Biochemist: A tryptophan sits on one strand of our target, a PilZ domain-containing protein from Pseudomonadota, facing a nanobody binder.

The target: MVEKRAHQRVHPATGSEVSNVMTEKNIGRVVDISQNGFLLSSRESVKPGMILQLSLRLKELAPKTIELGAECIWSDHQDSGLTFAGFQIIDIGKIDEQLLTTVVQQLAVD

The starting nanobody: EVQLAESGGGLVEPGGSLRLSCAASGRTYSVNLMGWGRQAPGKQRELVATIDIDGDTYYVDSVKGRFTISRDNAKNTVYLQMNSLKPEDTAVYYCNAQRYTWERPRRESWGQGTQVTVSS

Folding the sequences together gives this model.
């Protein structure tokens, strides 16, 4: 059970924002998230192998954000113009990691 | 696996309306996008409408303004309200569910289909 909590995927409330730290542009929303990765829904071009510095704004943590580095592992472009992309978290500071753990644990109980 | 059960199809006159329903069951917690496709006789299946978990919708041009997709997340059910139906809307309509995780790309599930016939 503890190991499941470390890898459990949770679904943040709607209205999340993912911003590229370097460009300050909103690139999409978090569909689900775990301790080591998250699913992005985006209108931007996102391709496997891209490494981005990201700021995740989740309603559950407002006004705080989680800053992290992540690599796109796969992307899937829909005919609607929407892209789903899987990101593996590859860099996260201790404070941001604690915030992420808090959110994952909080939403997993629900 | 996700199981999809469509209902609401039938025979209707041009200009009429039908409401399709699709109930999803099974591993529904990972369903990120639901929608409807249709297949007319002798044609390939085409996407008609989608709705994501945030409620954002997409429609193909041929049904914009006439069809409305909606979702009841508590019941894991999607609806397609079809108004101002035309003979060219005649097709088998299939419910679609797309599941993603951050580790794996899309897995699709399709329902068995429900017939919609628009004819005098």
């Amino acid at each position: 059970m503890v190991e499941k909590r470390a890898h459990q995927r949770v679904h943040p409330a709607t209205g999340s924002e993912v911003s590229n730290v370097m460009t300050e542009k909103n690139i999409g929303r978090v569909v689900d998230i775990s301790q080591n990765g998250f699913l992005l829904s985006s209108r931007e071009s996102v391709k496997p192998g891209m490494i981005l510095q990201l700021s995740l704004r989740l309603k559950e943590l407002a006004p705080k954000t989680i800053e992290l580095g992540a690599e796109c592992i796969w992307s899937d472009h829909q005919d609607s113009g929407l892209t789903f992309a899987g990101f593996q978290i590859i860099d996260i500071g201790k404070i941001d990691e604690q915030l992420l753990t808090t959110v994952v644990q909080q939403l997993a109980v629900d | 696996e996700v199981q999809l059960a469509e209902s609401g199809g039938g025979l209707v006159e041009p200009g009429g309306s039908l409401r399709l329903s699709c109930a999803a069951s099974g591993r529904t917690y990972s369903v990120n996008l639901m929608g409807w496709g249709r297949q007319a006789p002798g044609k390939q299946r085409e996407l008609v409408a989608t709705i994501d978990i945030d409620g954002d919708t997409y429609y193909v041009d041929s049904v914009k303004g006439r069809f409305t997709i909606s979702r009841d997340n508590a019941k894991n059910t999607v609806y397609l309200q079809m108004n101002s139906l035309k003979p060219e809307d005649t097709a088998v309509y299939y419910c679609n569910a797309q599941r993603y995780t951050w580790e794996r790309p899309r897995r699709e599930s399709w329902g068995q289909g429900t017939q919609v016939t628009v004819s005098s």

Numbering is sequential along each chain, with no antibody scheme. How do the two meet?

Structural biologist: That tryptophan, Trp74, lies against the binder's CDR3, while CDR2 faces the target's Arg29 and Ser80. All structures and outcomes here are a model's predictions, plausible but unverified by measurement. Each design is built on the running best and compared with it.

Biochemist: What would you expect from D56S with R106M?

Structural biologist: Weaker binding, likely. Originally, Asp56 in CDR2 forms a salt bridge with target Arg29, and Arg106 in CDR3 forms one with target Asp76. Neutral replacements can supply neither, which may be why no reliable pose emerges.

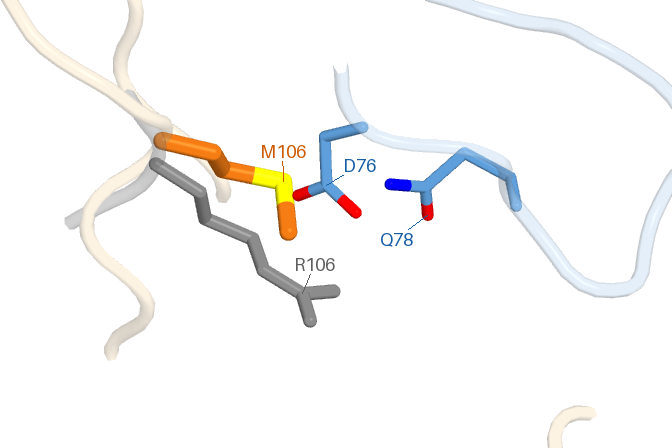
R106M beside target Asp76 and Gln78, with the old side chain gray, the new one orange and target residues blue. Throughout, dashed lines are the polar contacts of just the one model drawn; only those that persist from model to model count as bonds in the text.

Biochemist: What is the expected affinity change for T101W with P105M?

Structural biologist: A decrease. In CDR3, Thr101 rests on target Arg9 and hydrogen-bonds through its backbone to Trp74, which Pro105 also touches. The variant's placement is uncertain; added bulk or lost proline rigidity could disturb the loop.

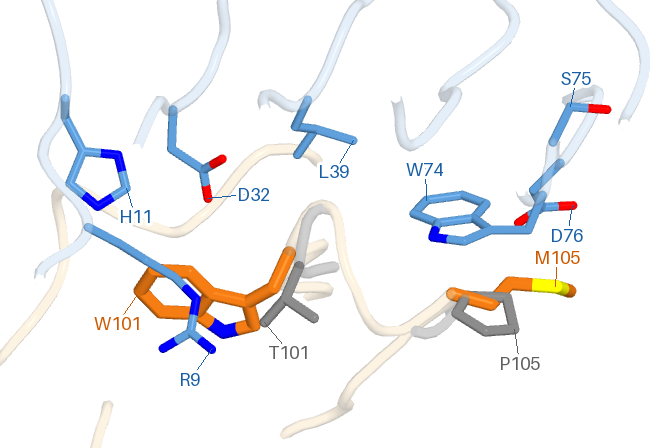
T101W and P105M, with target residues including Arg9, Trp74 and Asp76.

Biochemist: Does V31G with D56E hurt binding?

Structural biologist: No, it is predicted to help. Position 31 in CDR1 has no lasting contact either way. Glu56, longer than aspartate, keeps the salt bridge to target Arg29 and adds one to Arg43, while binder Asp54 gains a hydrogen bond to Thr14. Reach may matter, though neither change is isolated. This becomes the running best.

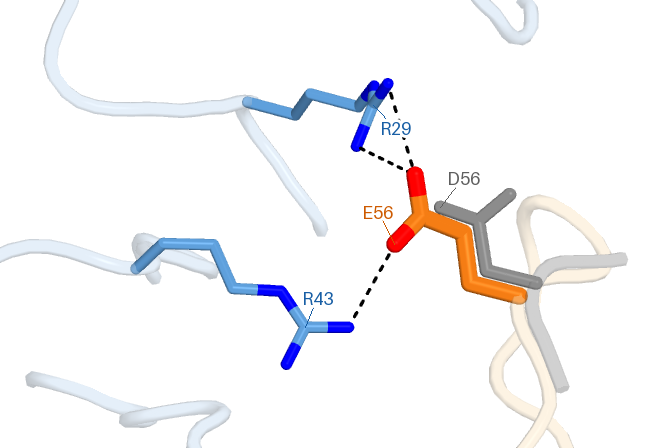
D56E with target Arg29 and Arg43.

Biochemist: What would you expect from G31V with I53R?

Structural biologist: Probably weaker binding. The restored Val31 stays clear of the target. In CDR2, Ile53 only grazes target Thr14, whereas Arg53 leans on and hydrogen-bonds to His11, and binder Asp52 pairs with Arg29. Those gains leave the decline unexplained.

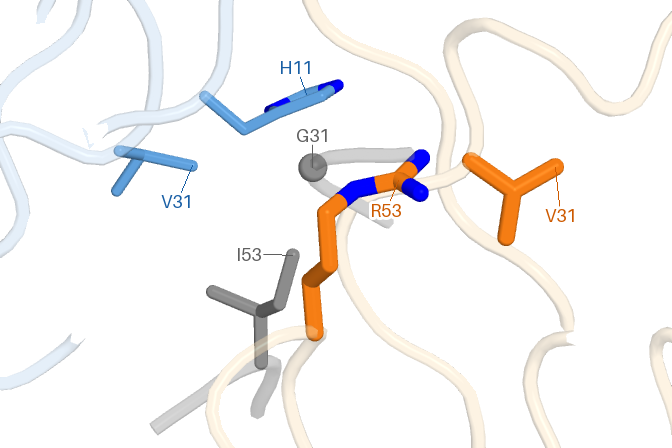
I53R and G31V, with target His11 and Val31.

Biochemist: How should affinity respond to S30Y with R104I?

Structural biologist: It is predicted to fall. CDR1's Ser30 has no stable partner, while Tyr30 hydrogen-bonds to target His11. But CDR3's Arg104 has a backbone hydrogen bond to Trp74, which Ile104 merely brushes. That loss may outweigh the gain.

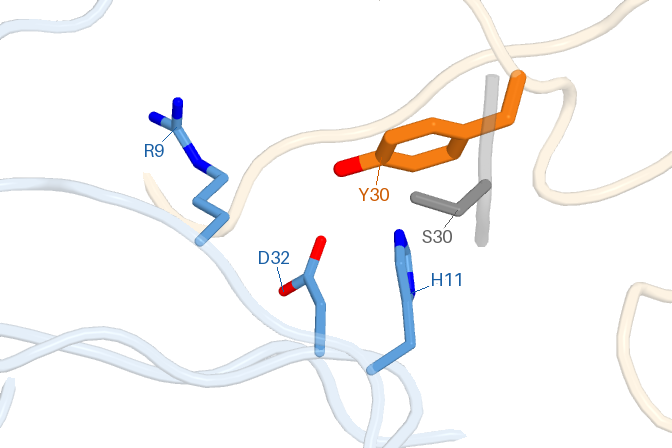
S30Y with target Arg9, His11 and Asp32.

Biochemist: Does L33Q with Y58I hurt?

Structural biologist: Yes, severely, by prediction. CDR1's Leu33 lies against target Gln78 and Phe84, and CDR2's Tyr58 against Asp79 and Ser80. The variant has no convincing pose. Polar glutamine may suit the phenylalanine ring poorly, but either change could be responsible.

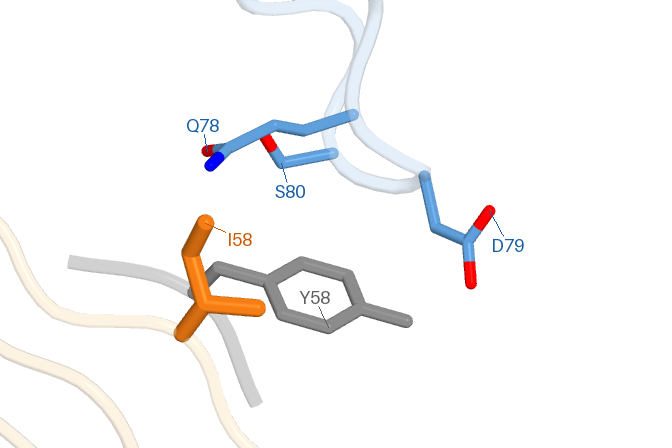
Y58I with target Gln78, Asp79 and Ser80.

Biochemist: What would you expect from Y58N with Y100R?

Structural biologist: Much weaker binding, probably. Besides losing Tyr58, the binder gives up CDR3's Tyr100, whose ring nestles among target Leu39, Trp74, Asp76 and Phe84 while it hydrogen-bonds to Asp76 and Gln78. That mixed surface seems suited to tyrosine, though the model cannot place this variant dependably.

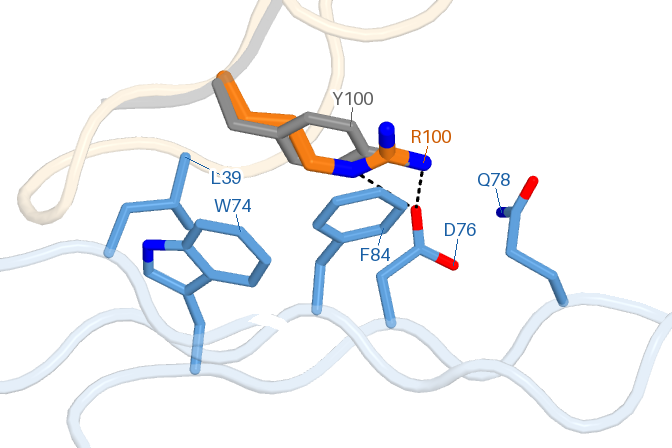
Y100R with target Leu39, Trp74, Asp76, Gln78 and Phe84.

Biochemist: What is the expected affinity change for L33V with Y58G?

Structural biologist: A large increase. Val33 lets go of target Gln78 but stays on Phe84. Gly58 gives up tyrosine's packing on Asp79 and Ser80, just skimming Ser80 and Leu82. Binder Thr50 now meets and hydrogen-bonds to Ser80, and Asp52 pairs with Arg29. I infer that smaller residues let the surfaces settle closer. Both changes enter the running best.

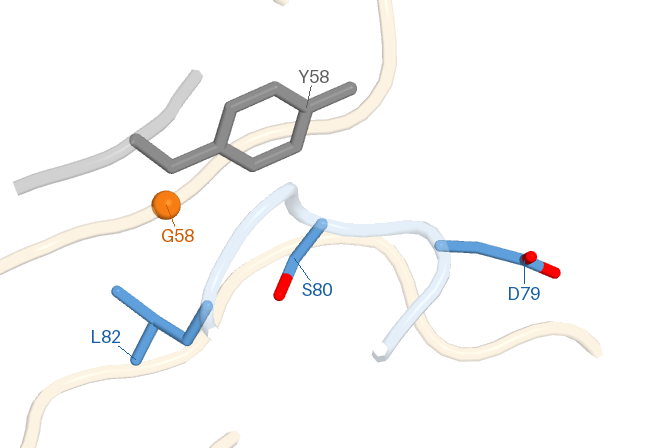
Y58G with target Asp79, Ser80 and Leu82.

Biochemist: Does Y100R with T101V hurt?

Structural biologist: Yes, the predicted loss is large. Arg100 touches the same target residues that tyrosine packs against, but trades the hydrogen bonds to Asp76 and Gln78 for a salt bridge to Asp76. Val101 keeps the backbone bond to Trp74 and touches Arg9, while binder Arg106 leaves Gln78. A charge pair may be poor compensation for an aromatic ring here.

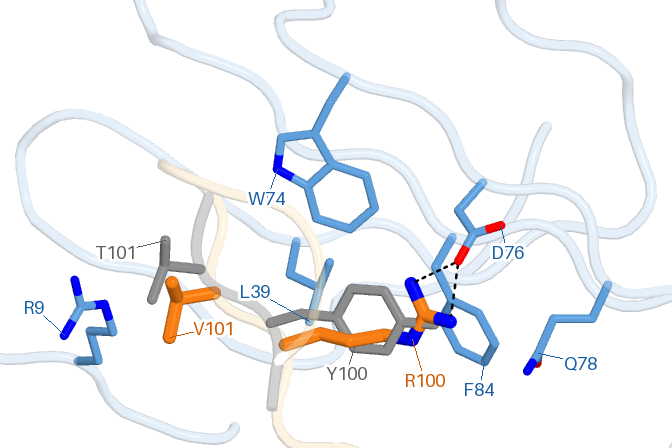
Y100R and T101V, with target residues including Arg9, Trp74 and Asp76.

Biochemist: What would you expect from D54Y with T101I?

Structural biologist: Far weaker binding, likely. CDR2's Asp54 hydrogen-bonds to target His11 and Thr14 and forms a salt bridge with Arg29. Tyrosine is bulky and uncharged, and isoleucine enlarges the residue bonded to Trp74. With no trustworthy pose, I cannot separate their effects.

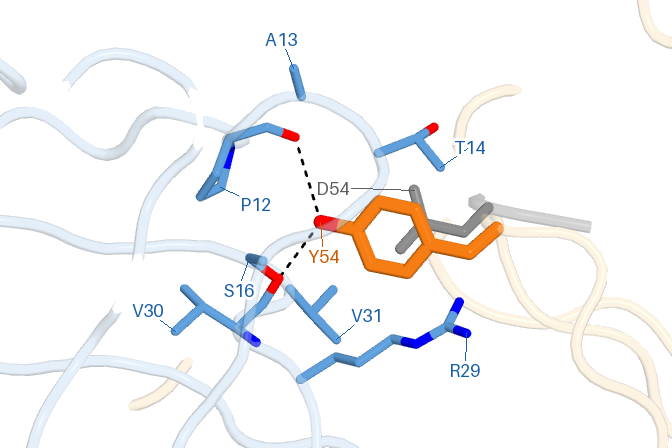
D54Y with target residues including Thr14, Arg29 and Val31.

Biochemist: What happens to affinity with Y29H and P105F?

Structural biologist: A steep drop is predicted. In CDR1, neither Tyr29 nor His29 holds a contact at this stage. Pro105 sits on target Trp74, but Phe105 finds no stable partner; binder Trp102 also leaves Ile73, and Arg106 leaves Gln78. CDR2 gains contacts, so the trouble may lie in CDR3's shape.

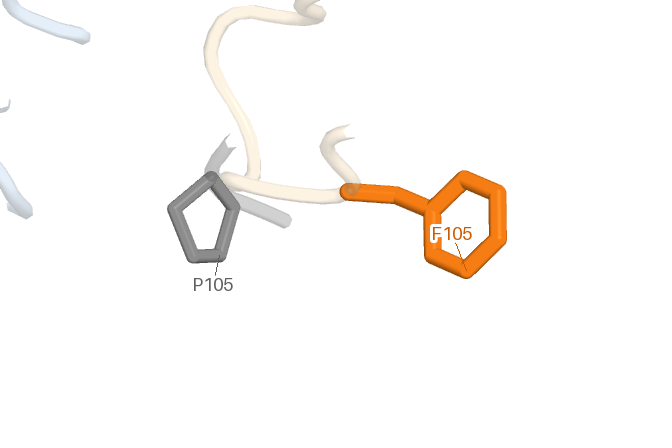
P105F, with the old binder overlaid on the new pose and no target residue near enough to draw.

Biochemist: Does D54K with Y100S hurt?

Structural biologist: Yes, badly, in the model. Lys54 still touches target Arg29 and bonds to Pro12's backbone, but loses the salt bridge and the bonds to His11 and Thr14. Ser100 touches Leu39 and Trp74 and makes a backbone bond to Arg9, but loses Asp76, Gln78 and Phe84. Like charges together and a poorly filled tyrosine site could both contribute.

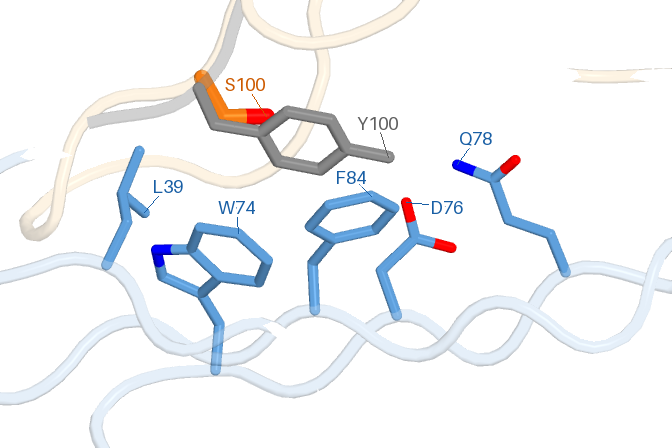
Y100S with target Leu39, Trp74, Asp76, Gln78 and Phe84.

Biochemist: What would you expect from G58Y with Y59L?

Structural biologist: Weaker binding, probably. Tyr58 returns to target Asp79 and Ser80, but binder Thr50 loses Ser80 and Val60 loses Asp79. Leu59 also lacks the backbone-to-backbone hydrogen bond that Tyr59 makes with Ser80. This fits the idea that bulk at 58 holds CDR2 away, although Leu59 may share the blame.

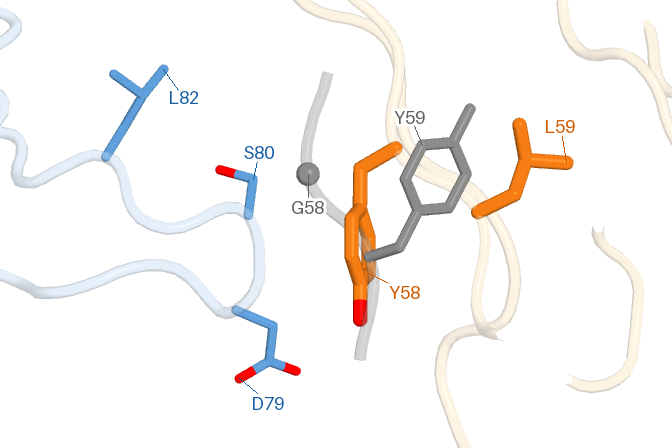
G58Y and Y59L, with target Asp79, Ser80 and Leu82.

Biochemist: What is the expected affinity change for G58N with P105V?

Structural biologist: A large decrease. Asparagine adds a side chain where Gly58 skims target Ser80 and Leu82, and valine replaces the proline on Trp74. The pose is unresolved, so crowding and a looser CDR3 remain guesses.

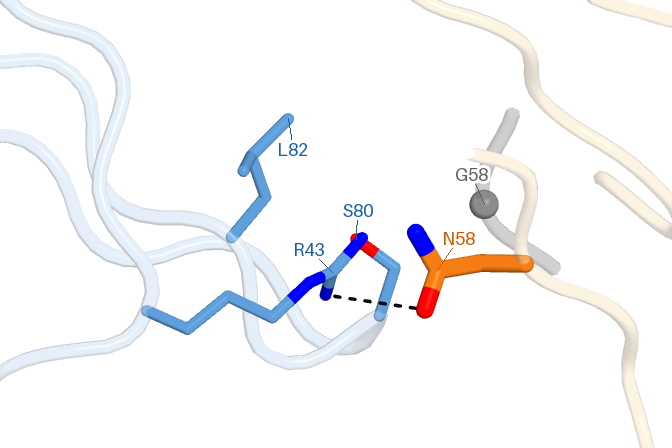
G58N with target Arg43, Ser80 and Leu82.

Biochemist: Does Y59M with E103W hurt?

Structural biologist: No, the prediction is that it helps. Met59 preserves the backbone bond to target Ser80. In CDR3, Glu103 hardly reaches Ile73 and Trp74, whereas Trp103 lies against Lys4 and Arg9, whose long, positive side chains can suit an aromatic face. Binder Thr50 gains a hydrogen bond to Gln78, Glu56 rests on Arg29 and Arg106 on Asp76. The pair shares the credit and joins the running best.

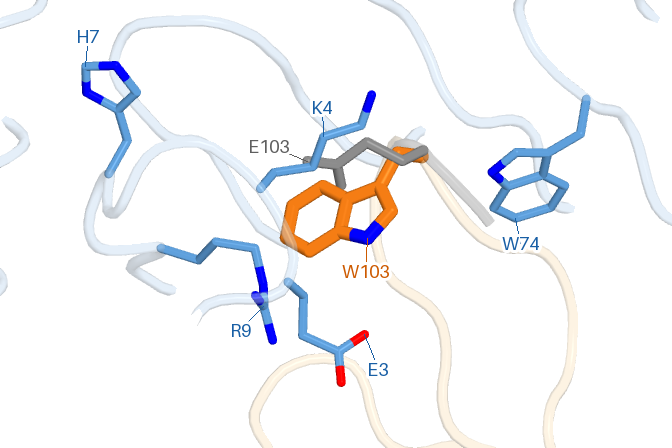
E103W with target residues including Lys4, Arg9 and Trp74.

Biochemist: What would you expect from T57A with R104S?

Structural biologist: Likely weaker binding. CDR2's Thr57 only brushes target Leu82, while Ala57 makes a backbone bond to Arg43, which binder Glu56 also engages. Position 104 grazes Trp74 both before and after. The contacts don't account for the decline.

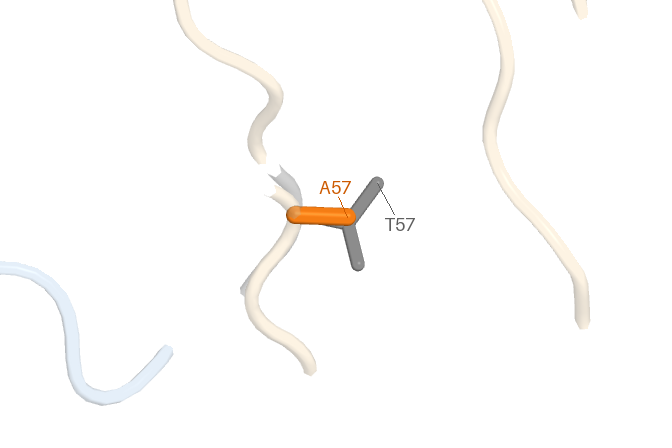
T57A, with no target residue close enough to draw.

Biochemist: And the expected affinity change for N32T with T57A?

Structural biologist: None to speak of. CDR1's position 32 has no steady partner either way, and Ala57 grazes target Leu82 as threonine does. Binder Thr50 packs against Gln78, while Trp102 loses Phe87 and Arg106 loses packing on Asp76 and Gln78. The running best stands. Alanine seems tolerable at 57, hinting that R104S causes the previous decline.

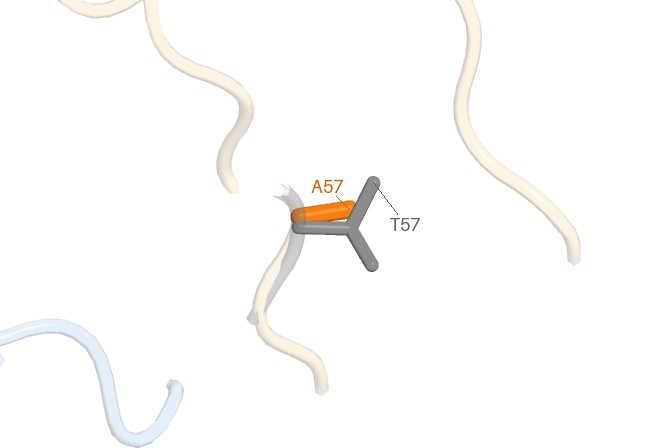
T57A, shown without target residues because none is near enough.

Biochemist: Which design comes out best overall?

Structural biologist: The one carrying V31G, L33V, D56E, Y58G, Y59M and E103W. It is predicted to bind far better than the start, with a confidently modelled interface.

Its sequence: EVQLAESGGGLVEPGGSLRLSCAASGRTYSGNVMGWGRQAPGKQRELVATIDIDGETGMVDSVKGRFTISRDNAKNTVYLQMNSLKPEDTAVYYCNAQRYTWWRPRRESWGQGTQVTVSS

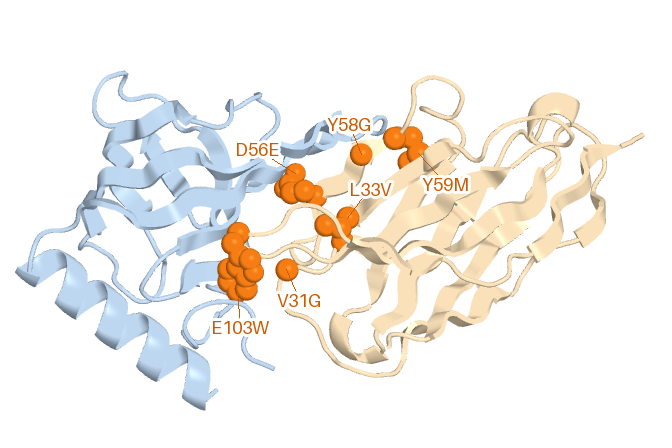
The whole final complex, with the target pale blue, the binder pale orange and side chains that differ from the start as orange spheres.

Biochemist: So what does this target want from a binder?

Structural biologist: The predictions favor an aromatic CDR3 around target Trp74. Binder Tyr100 supplies a ring against Leu39, Trp74 and Phe84, plus hydrogen bonds to Asp76 and Gln78. Trp102, never varied, spreads over Asn36, Gly37, Phe38, Ile73, Phe87 and Gln88, and both it and Thr101 hold Trp74 through their backbones. Trp103 covers Lys4 and Arg9, Pro105 rests on Trp74, and Arg106 offers Asp76 a positive charge.

In CDR2, they favor acidic residues at 52, 54 and 56 around target Arg29, with Asp54 also bonding to His11 and Thr14. Glycine at 58 appears to leave room for Thr50 and the backbone of 59 to reach Ser80, while a compact, nonpolar Val33 in CDR1 meets Phe84.

They argue against replacing the binder's Tyr100, Thr101, Pro105, Asp54 or Arg104, removing the charges at 56 and 106, or putting a side chain back at 58. Since changes always come in pairs, each warning is an inference. Added contacts alone are no guide either: both designs that reach target His11 with a new side chain are predicted to bind more weakly.